User: A glutamate on my target, the Na+-translocating membrane potential-generating system MpsC domain-containing protein from Bacillales, sits cradled in a nanobody's CDR2 loop. What surrounds it?

Target: MNTIDTHTKEQQFSNLVRSYRKEYVGKGPNSIRVSFKDNWAIAHMTGVLSKVESFYLNDKRNESMLHYTRTEKIKQMYKEIDVNEMESLVGAKFVKLFTDIDLNDDEVISIFVFDKSIE

Starting nanobody: EVQLVESGGGVVQPGGSLRLSCAASGFIFSKRGMYWYRQAAGIERELIAYIGVLGSTYYVDSVKGRFTISRDNSENTMYLQMNSLRAEDTGLYYCARGKRPTSYIRDLREEDLHWGQGTLVTVSS

The two are predicted to dock like this:
């Protein structure tokens, strides 16, 4: 396989992430870039917070809940939904998600871990 | 408890059409991909179509262009539209769902699936 197939799959993966988040979270990111490295799909996203979430950012108690919602609940979502479309695209089994959000910049880094190389 | 109930089978002439339905309950339908299998007499069940949670589809070559899988998450129902039916399409048609949420489609065995009871399709002149 060549570099063109990898870049096409990265774009298709980013489209899947947008669709999963739109369907199960309610809003996709304003921007997303995906890069494959070894068995990782690395997604850099901005603009993931809804208007309601952005409105609540100034209260420290809301910050903790928002962070949990955008980390642990997102990880839980991917454990509960069928990700066959993602797995079929990359030819590997999904294992786990690492994800964190910078609430002030509305910026997310997510690493989707697969059971073998996806490059 | 997972329940999958197929309907819409019947007797049809070659070249005819049928639409099968699979009513699902006991799980969150919109979170799961769904499968159609068929079984002719004396043969093991074969996967014929799949539809993912985001609407991607897969078909076995023998039905491509003739069969269309679809889903309506608001009705918890999957469909199989079967056009240009042939005698070799005769058999029991099953809907199925993977037992685990993350299953690689090529690795599925019959034991990895929840099955409906099947609906009979007979294509005869």
């Amino acid at each position: 396989m060549n570099t063109i197939d990898t870049h096409t799959k990265e774009q298709q993966f980013s489209n899947l992430v947008r669709s999963y988040r739109k369907e199960y979270v309610g809003k996709g990111p304003n921007s997303i870039r995906v890069s494959f490295k070894d068995n990782w799909a690395i997604a850099h996203m901005t603009g993931v917070l809804s208007k309601v979430e952005s409105f609540y950012l100034n209260d420290k108690r809301n910050e903790s809940m928002l962070h949990y919602t955008r980390t642990e609940k997102i990880k839980q979502m991917y454990k509960e939904i069928d990700v066959n479309e993602m797995e079929s695209l990359v030819g590997a089994k999904f294992v786990k998600l690492f994800t964190d959000i910078d609430l002030n910049d509305d910026e997310v880094i997510s690493i989707f871990v697969f059971d073998k190389s996806i490059e | 408890e997972v329940q999958l109930v197929e309907s819409g089978g019947g007797v049809v002439q070659p070249g005819g059409s049928l639409r099968l339905s699979c009513a699902a309950s006991g799980f969150i339908f919109s979170k799961r991909g769904m499968y159609w299998y068929r079984q002719a007499a004396g043969i093991e069940r074969e996967l014929i179509a799949y539809i993912g949670v985001l609407g991607s589809t897969y078909y076995v070559d023998s039905v491509k262009g003739r069969f269309t899988i679809s889903r309506d998450n608001s009705e918890n129902t999957m469909y199989l539209q079967m056009n240009s039916l042939r005698a070799e399409d005769t058999g029991l048609y099953y809907c199925a769902r993977g037992k685990r949420p993350t299953s690689y489609i090529r690795d599925l065995r019959e034991e990895d699936l929840h099955w409906g009871q099947g609906t009979l399709v007979t294509v005869s002149s």

Model: All structures and binding effects here are computed, not measured. Numbering runs sequentially along each chain, without an antibody scheme.

That glutamate is Glu85, hydrogen-bonded by the binder's backbone from Val53 through Ser56. Nearby, binder Tyr35, Tyr50 and Ser103 bond to target Asn84, while CDR1 meets target Tyr24, Glu80 and the loop residues Ile81 and Asp82. Each candidate is compared with the baseline, the best design so far.

User: What happens with Y35A and Y104R?

Model: This candidate ranks far lower. In the baseline, binder Tyr35 bonds to target Asn84 and Tyr104 rests against target Gly91. The edited nanobody cannot be placed reliably, so its contacts are unknown, and neither edit can be blamed alone.

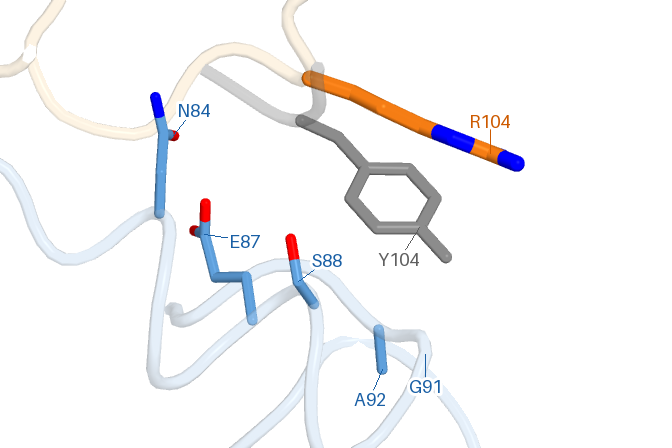
Y104R, overlaid on the earlier pose near target Asn84, Glu87 and Gly91, with the old side chain gray, the new orange and target residues blue. In every panel, a dashed line is a polar contact in that particular model; the discussion ignores those that don't recur across predictions.

User: And K31Y with Y104L?

Model: The pair makes a better predicted binder and becomes the baseline. Binder position 31 trades a salt bridge with target Glu80 for packing across Tyr24, Glu80 and Ile81, keeping its backbone bond to Asp82. Leu104 lies against target Glu87, and binder Arg32 gains a salt bridge to Asp82. The ring's broad surface may suit this patch, though either edit could contribute.

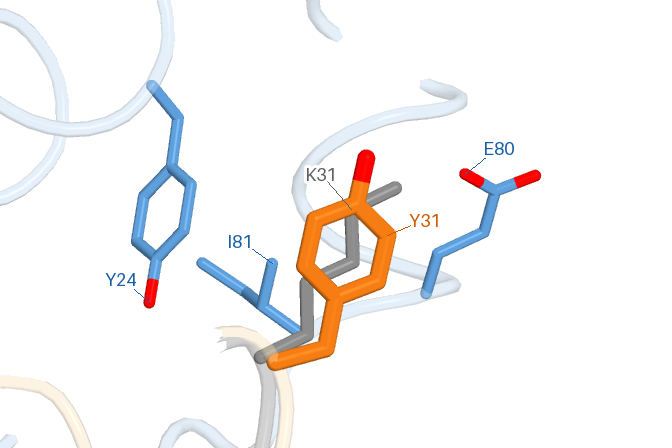
K31Y beside target Tyr24, Glu80 and Ile81.

User: What about Y50N and G55S?

Model: The ranking is about the same, so the baseline stays. Asn50 loses the tyrosine's packing against target Asn84, and Ser55 only grazes target Glu85, which the glycine's backbone bonds to. The contacts do not explain why these losses are tolerated.

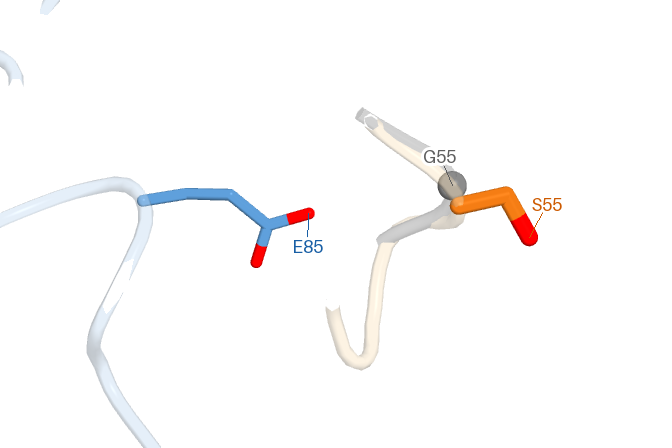
G55S beside target Glu85.

User: How does G33R fare?

Model: Its predicted effect is negative. Arg33 replaces glycine's backbone bond to target Asp82 with a salt bridge and also bonds to Asn84. However, binder Arg32 loses its own bridge, and Tyr50 and Ser103 lose contacts with target Asn84. The long side chain seems to displace its neighbors, and Gly33 stays.

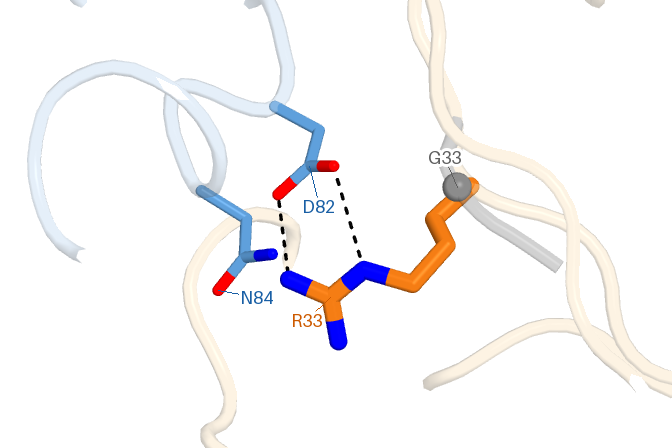
G33R with target Asp82 and Asn84.

User: What does E110L do?

Model: It is expected to enhance affinity and is carried forward. Neither residue at this CDR3 position touches the target consistently, so contacts offer no explanation. Removing a negative charge might help against an acidic site, but that is an inference.

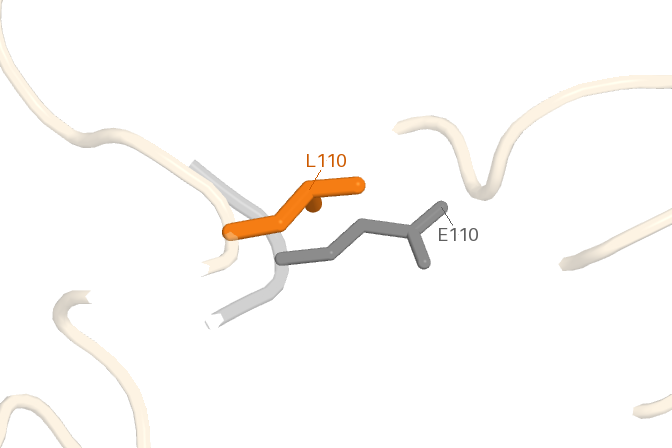
E110L, with no target residue near enough to draw.

User: And L104Q?

Model: The predicted effect is neutral, and Leu104 stays. Leucine's packing against target Glu87 and Lys93 gives way to hydrogen bonds with Glu87 and Ser88. Binder Thr102 gains contacts, while Arg32 loses its salt bridge and Tyr50 shifts its bond from target Asn84 to Asp82. Gains and losses may cancel.

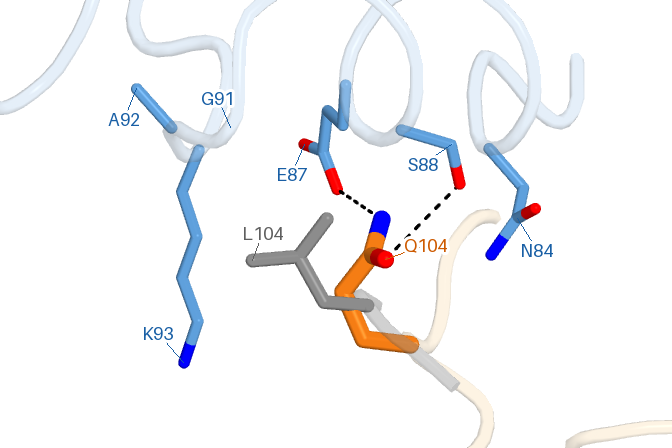
L104Q near target Glu87, Ser88 and Lys93.

User: What about S103G with L104K?

Model: This candidate ranks higher and is the new baseline. Both positions actually loosen their contacts: Gly103 lacks serine's backbone bond to target Asn84, and Lys104 only brushes target Glu87. Elsewhere, binder Ser56 gains a bond to Asn84, and binder Arg106 no longer sits near the like charge of target Lys116. A more flexible loop or better charge matching could be responsible.

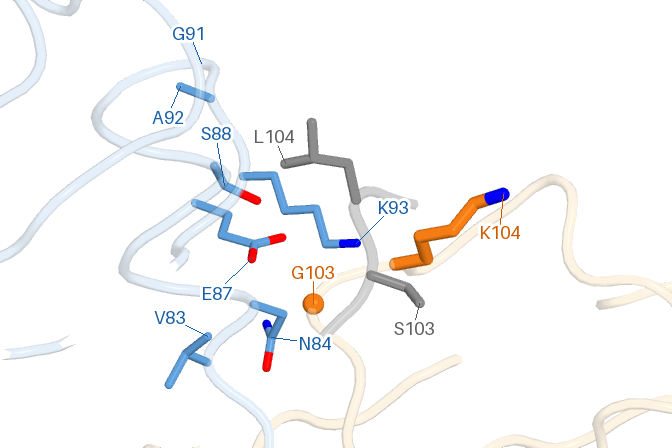
S103G and L104K near target Val83, Asn84, Glu87 and Lys93.

User: How do Y31M and T102N compare?

Model: They give a poorer predicted binder and are dropped. Met31 still touches target Tyr24 and Ile81 but loses Glu80. Asn102 keeps the backbone bond to target Asp82 and adds bonds to Val83 and Lys93, while binder Ser56 loses its bond to Asn84. The additions may not make up for the missing ring, though the edits are not separated.

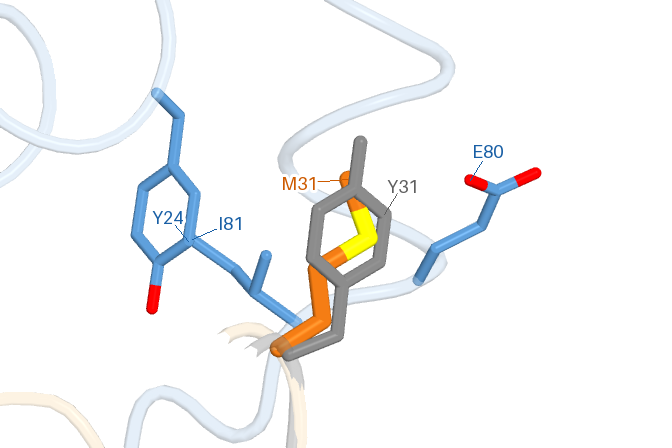
Y31M beside target Tyr24, Glu80 and Ile81.

User: What happens with Y50S?

Model: It is expected to reduce affinity sharply, so Tyr50 stays. The tyrosine both lies against target Asn84 and hydrogen-bonds to it. Serine makes no lasting contact, and binder Ser56 loses its Asn84 bond too. This baseline appears to need tyrosine's reach, but Y50N with G55S is tolerated in an earlier one, so the need may depend on context or on the replacement.

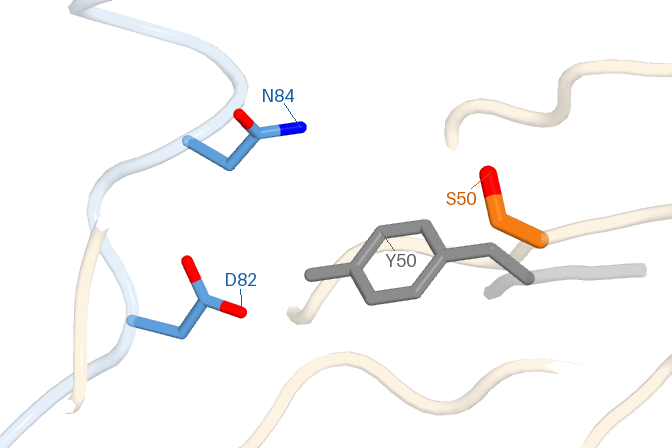
Y50S near target Asp82 and Asn84.

User: And P101K with G103R?

Model: The predicted effect is strongly negative, and neither is kept. Arg103 forms a salt bridge with target Glu87 and bonds to the Phe94 backbone, but Lys101 loses proline's packing against target Glu80. Binder Tyr50, Gly55 and Ser56 also lose contacts with target Asn84 or Glu85. Reshaping CDR3 may disturb CDR2's hold.

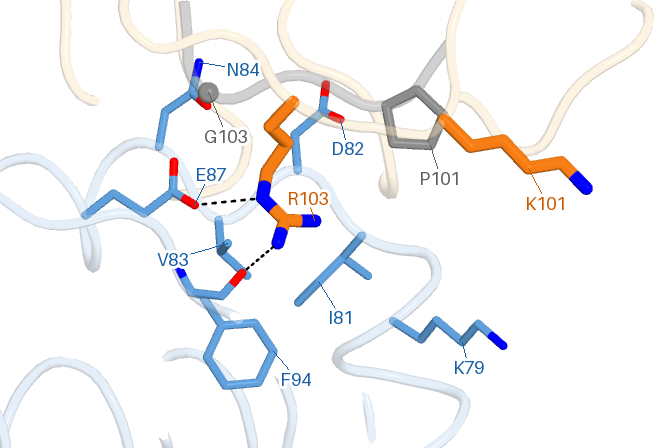
P101K and G103R, with the old binder overlaid on the new pose, near target Asp82, Asn84, Glu87 and Phe94.

User: What about Y31F and Y50D?

Model: The candidate ranks lower, leaving the baseline unchanged. Phe31 preserves the tyrosine's contacts, whereas Asp50 loses hold of target Asn84 and binder Ser56 loses its bond there. That points toward Y50D, which removes a ring and adds negative charge near an acidic surface.

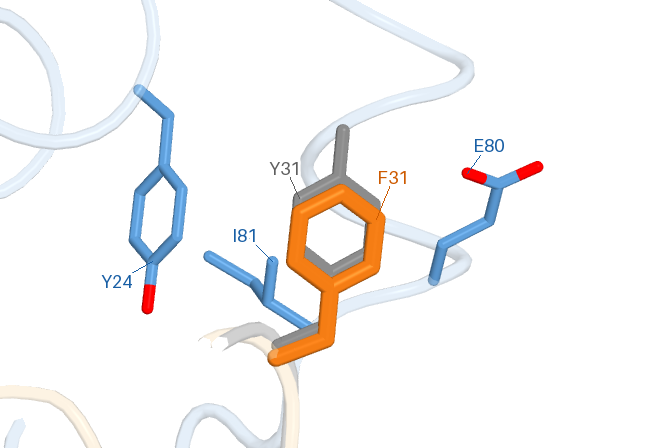
Y31F beside target Tyr24, Glu80 and Ile81.

User: Suppose Y31F comes with G103E instead?

Model: That is also a poorer predicted binder than the baseline. Phe31 again keeps its contacts, and Glu103 gains a backbone bond to target Asn84. But binder Arg32 loses its bridge to Asp82, Tyr50 switches its bond from Asn84 to Asp82, and binder Arg100 approaches target Lys93. An added acid may unsettle this arrangement.

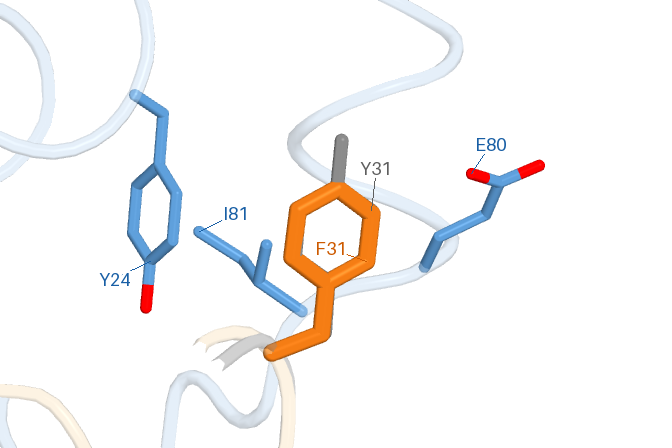
Y31F with target Tyr24, Glu80 and Ile81.

User: How about G103H and K104L?

Model: Together they are expected to reduce affinity and are set aside. The His103 backbone bonds to target Asn84, and Leu104 settles against target Glu87. Meanwhile, binder Ser56 loses target Asn84, Pro101 loses target Glu80, and Arg106 returns toward target Lys116. Closer local contact again seems to carry costs elsewhere.

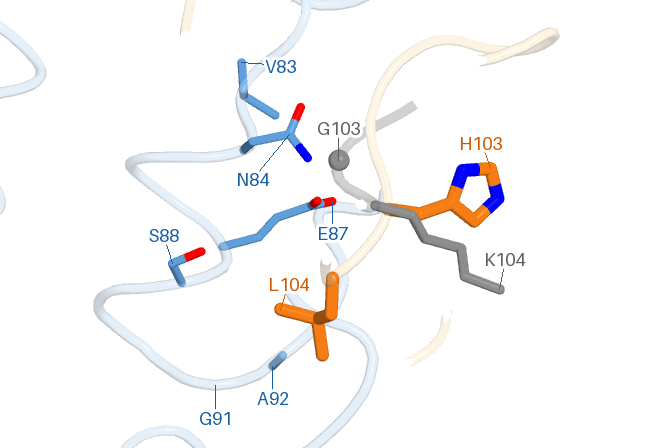
G103H and K104L near target Val83, Asn84 and Glu87.

User: What does Y31F do alone?

Model: It ranks about level with the baseline, which keeps Tyr31. Phenylalanine covers target Tyr24, Glu80 and Ile81 just as tyrosine does and retains the backbone bond to Asp82. The hydroxyl therefore looks dispensable, which implicates Y50D and G103E in the paired candidates.

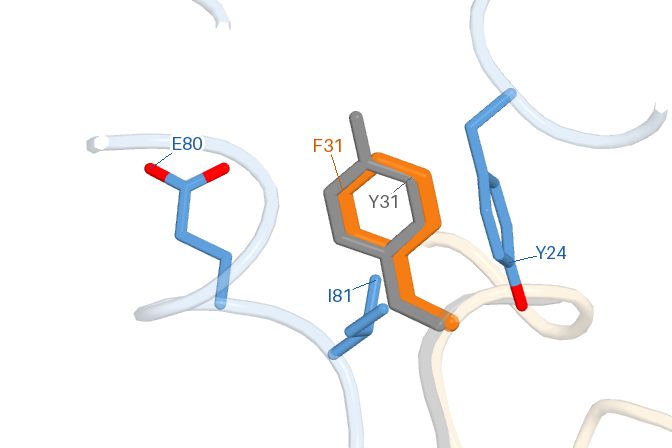
Y31F next to target Tyr24, Glu80 and Ile81.

User: And G33Y with L54F?

Model: The result is a far poorer predicted binder. In the baseline, Gly33 bonds to target Asp82 through its backbone, and Leu54 nestles against target Ser19, Tyr20 and Glu85. The candidate has no dependable modelled placement. Crowding by either ring is plausible but unconfirmed.

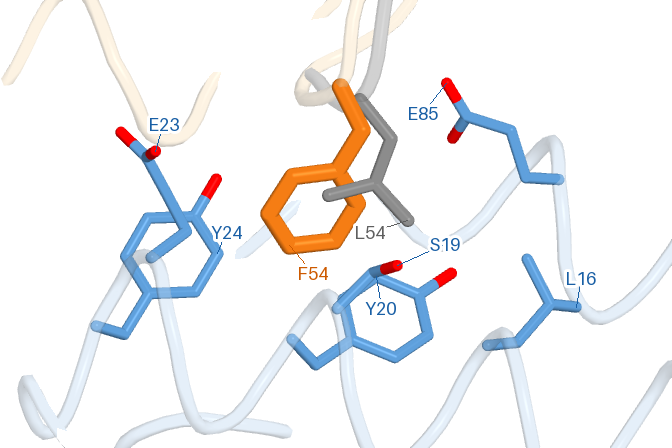
L54F, overlaid on the earlier pose near target Ser19, Tyr20, Tyr24 and Glu85.

User: Which design comes out best, and what does this target want?

Model: The best carries K31Y, S103G, Y104K and E110L relative to the start, and ranks far above it.

Best design: EVQLVESGGGVVQPGGSLRLSCAASGFIFSYRGMYWYRQAAGIERELIAYIGVLGSTYYVDSVKGRFTISRDNSENTMYLQMNSLRAEDTGLYYCARGKRPTGKIRDLRLEDLHWGQGTLVTVSS

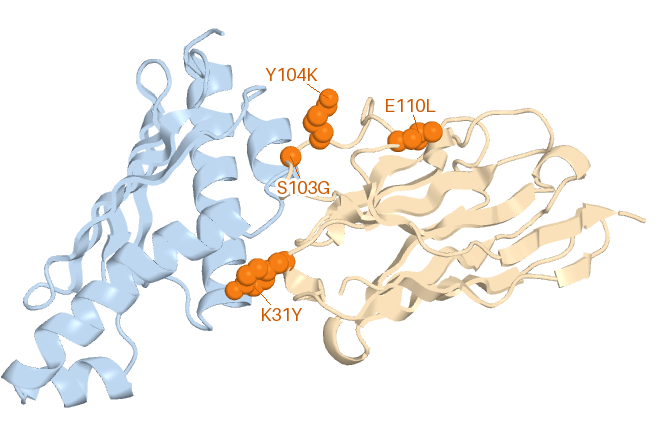
The final complex, with the target pale blue, the binder pale orange and side chains that differ from the start as orange spheres.

The predictions favor an aromatic ring, tyrosine or phenylalanine, at binder position 31, spanning target Tyr24, Glu80 and Ile81. Beside it, binder Arg32 pairs with target Asp82, and Gly33 offers its backbone without bulk. In CDR2, Tyr50 and Ser56 hold target Asn84, while Val53 through Ser56 surround target Glu85, with Leu54 against the neighboring helix.

In CDR3, they favor Pro101 against target Glu80, Gly103 together with Lys104, and leucine over glutamate at 110. They argue against bulk at 33 and against serine or aspartate at 50. Larger residues at 103 and phenylalanine at 54 also look unfavorable, though only from paired edits. Throughout, a new salt bridge or hydrogen bond is a poor predicted trade when it loosens the existing hold on target Asp82, Asn84 and Glu85.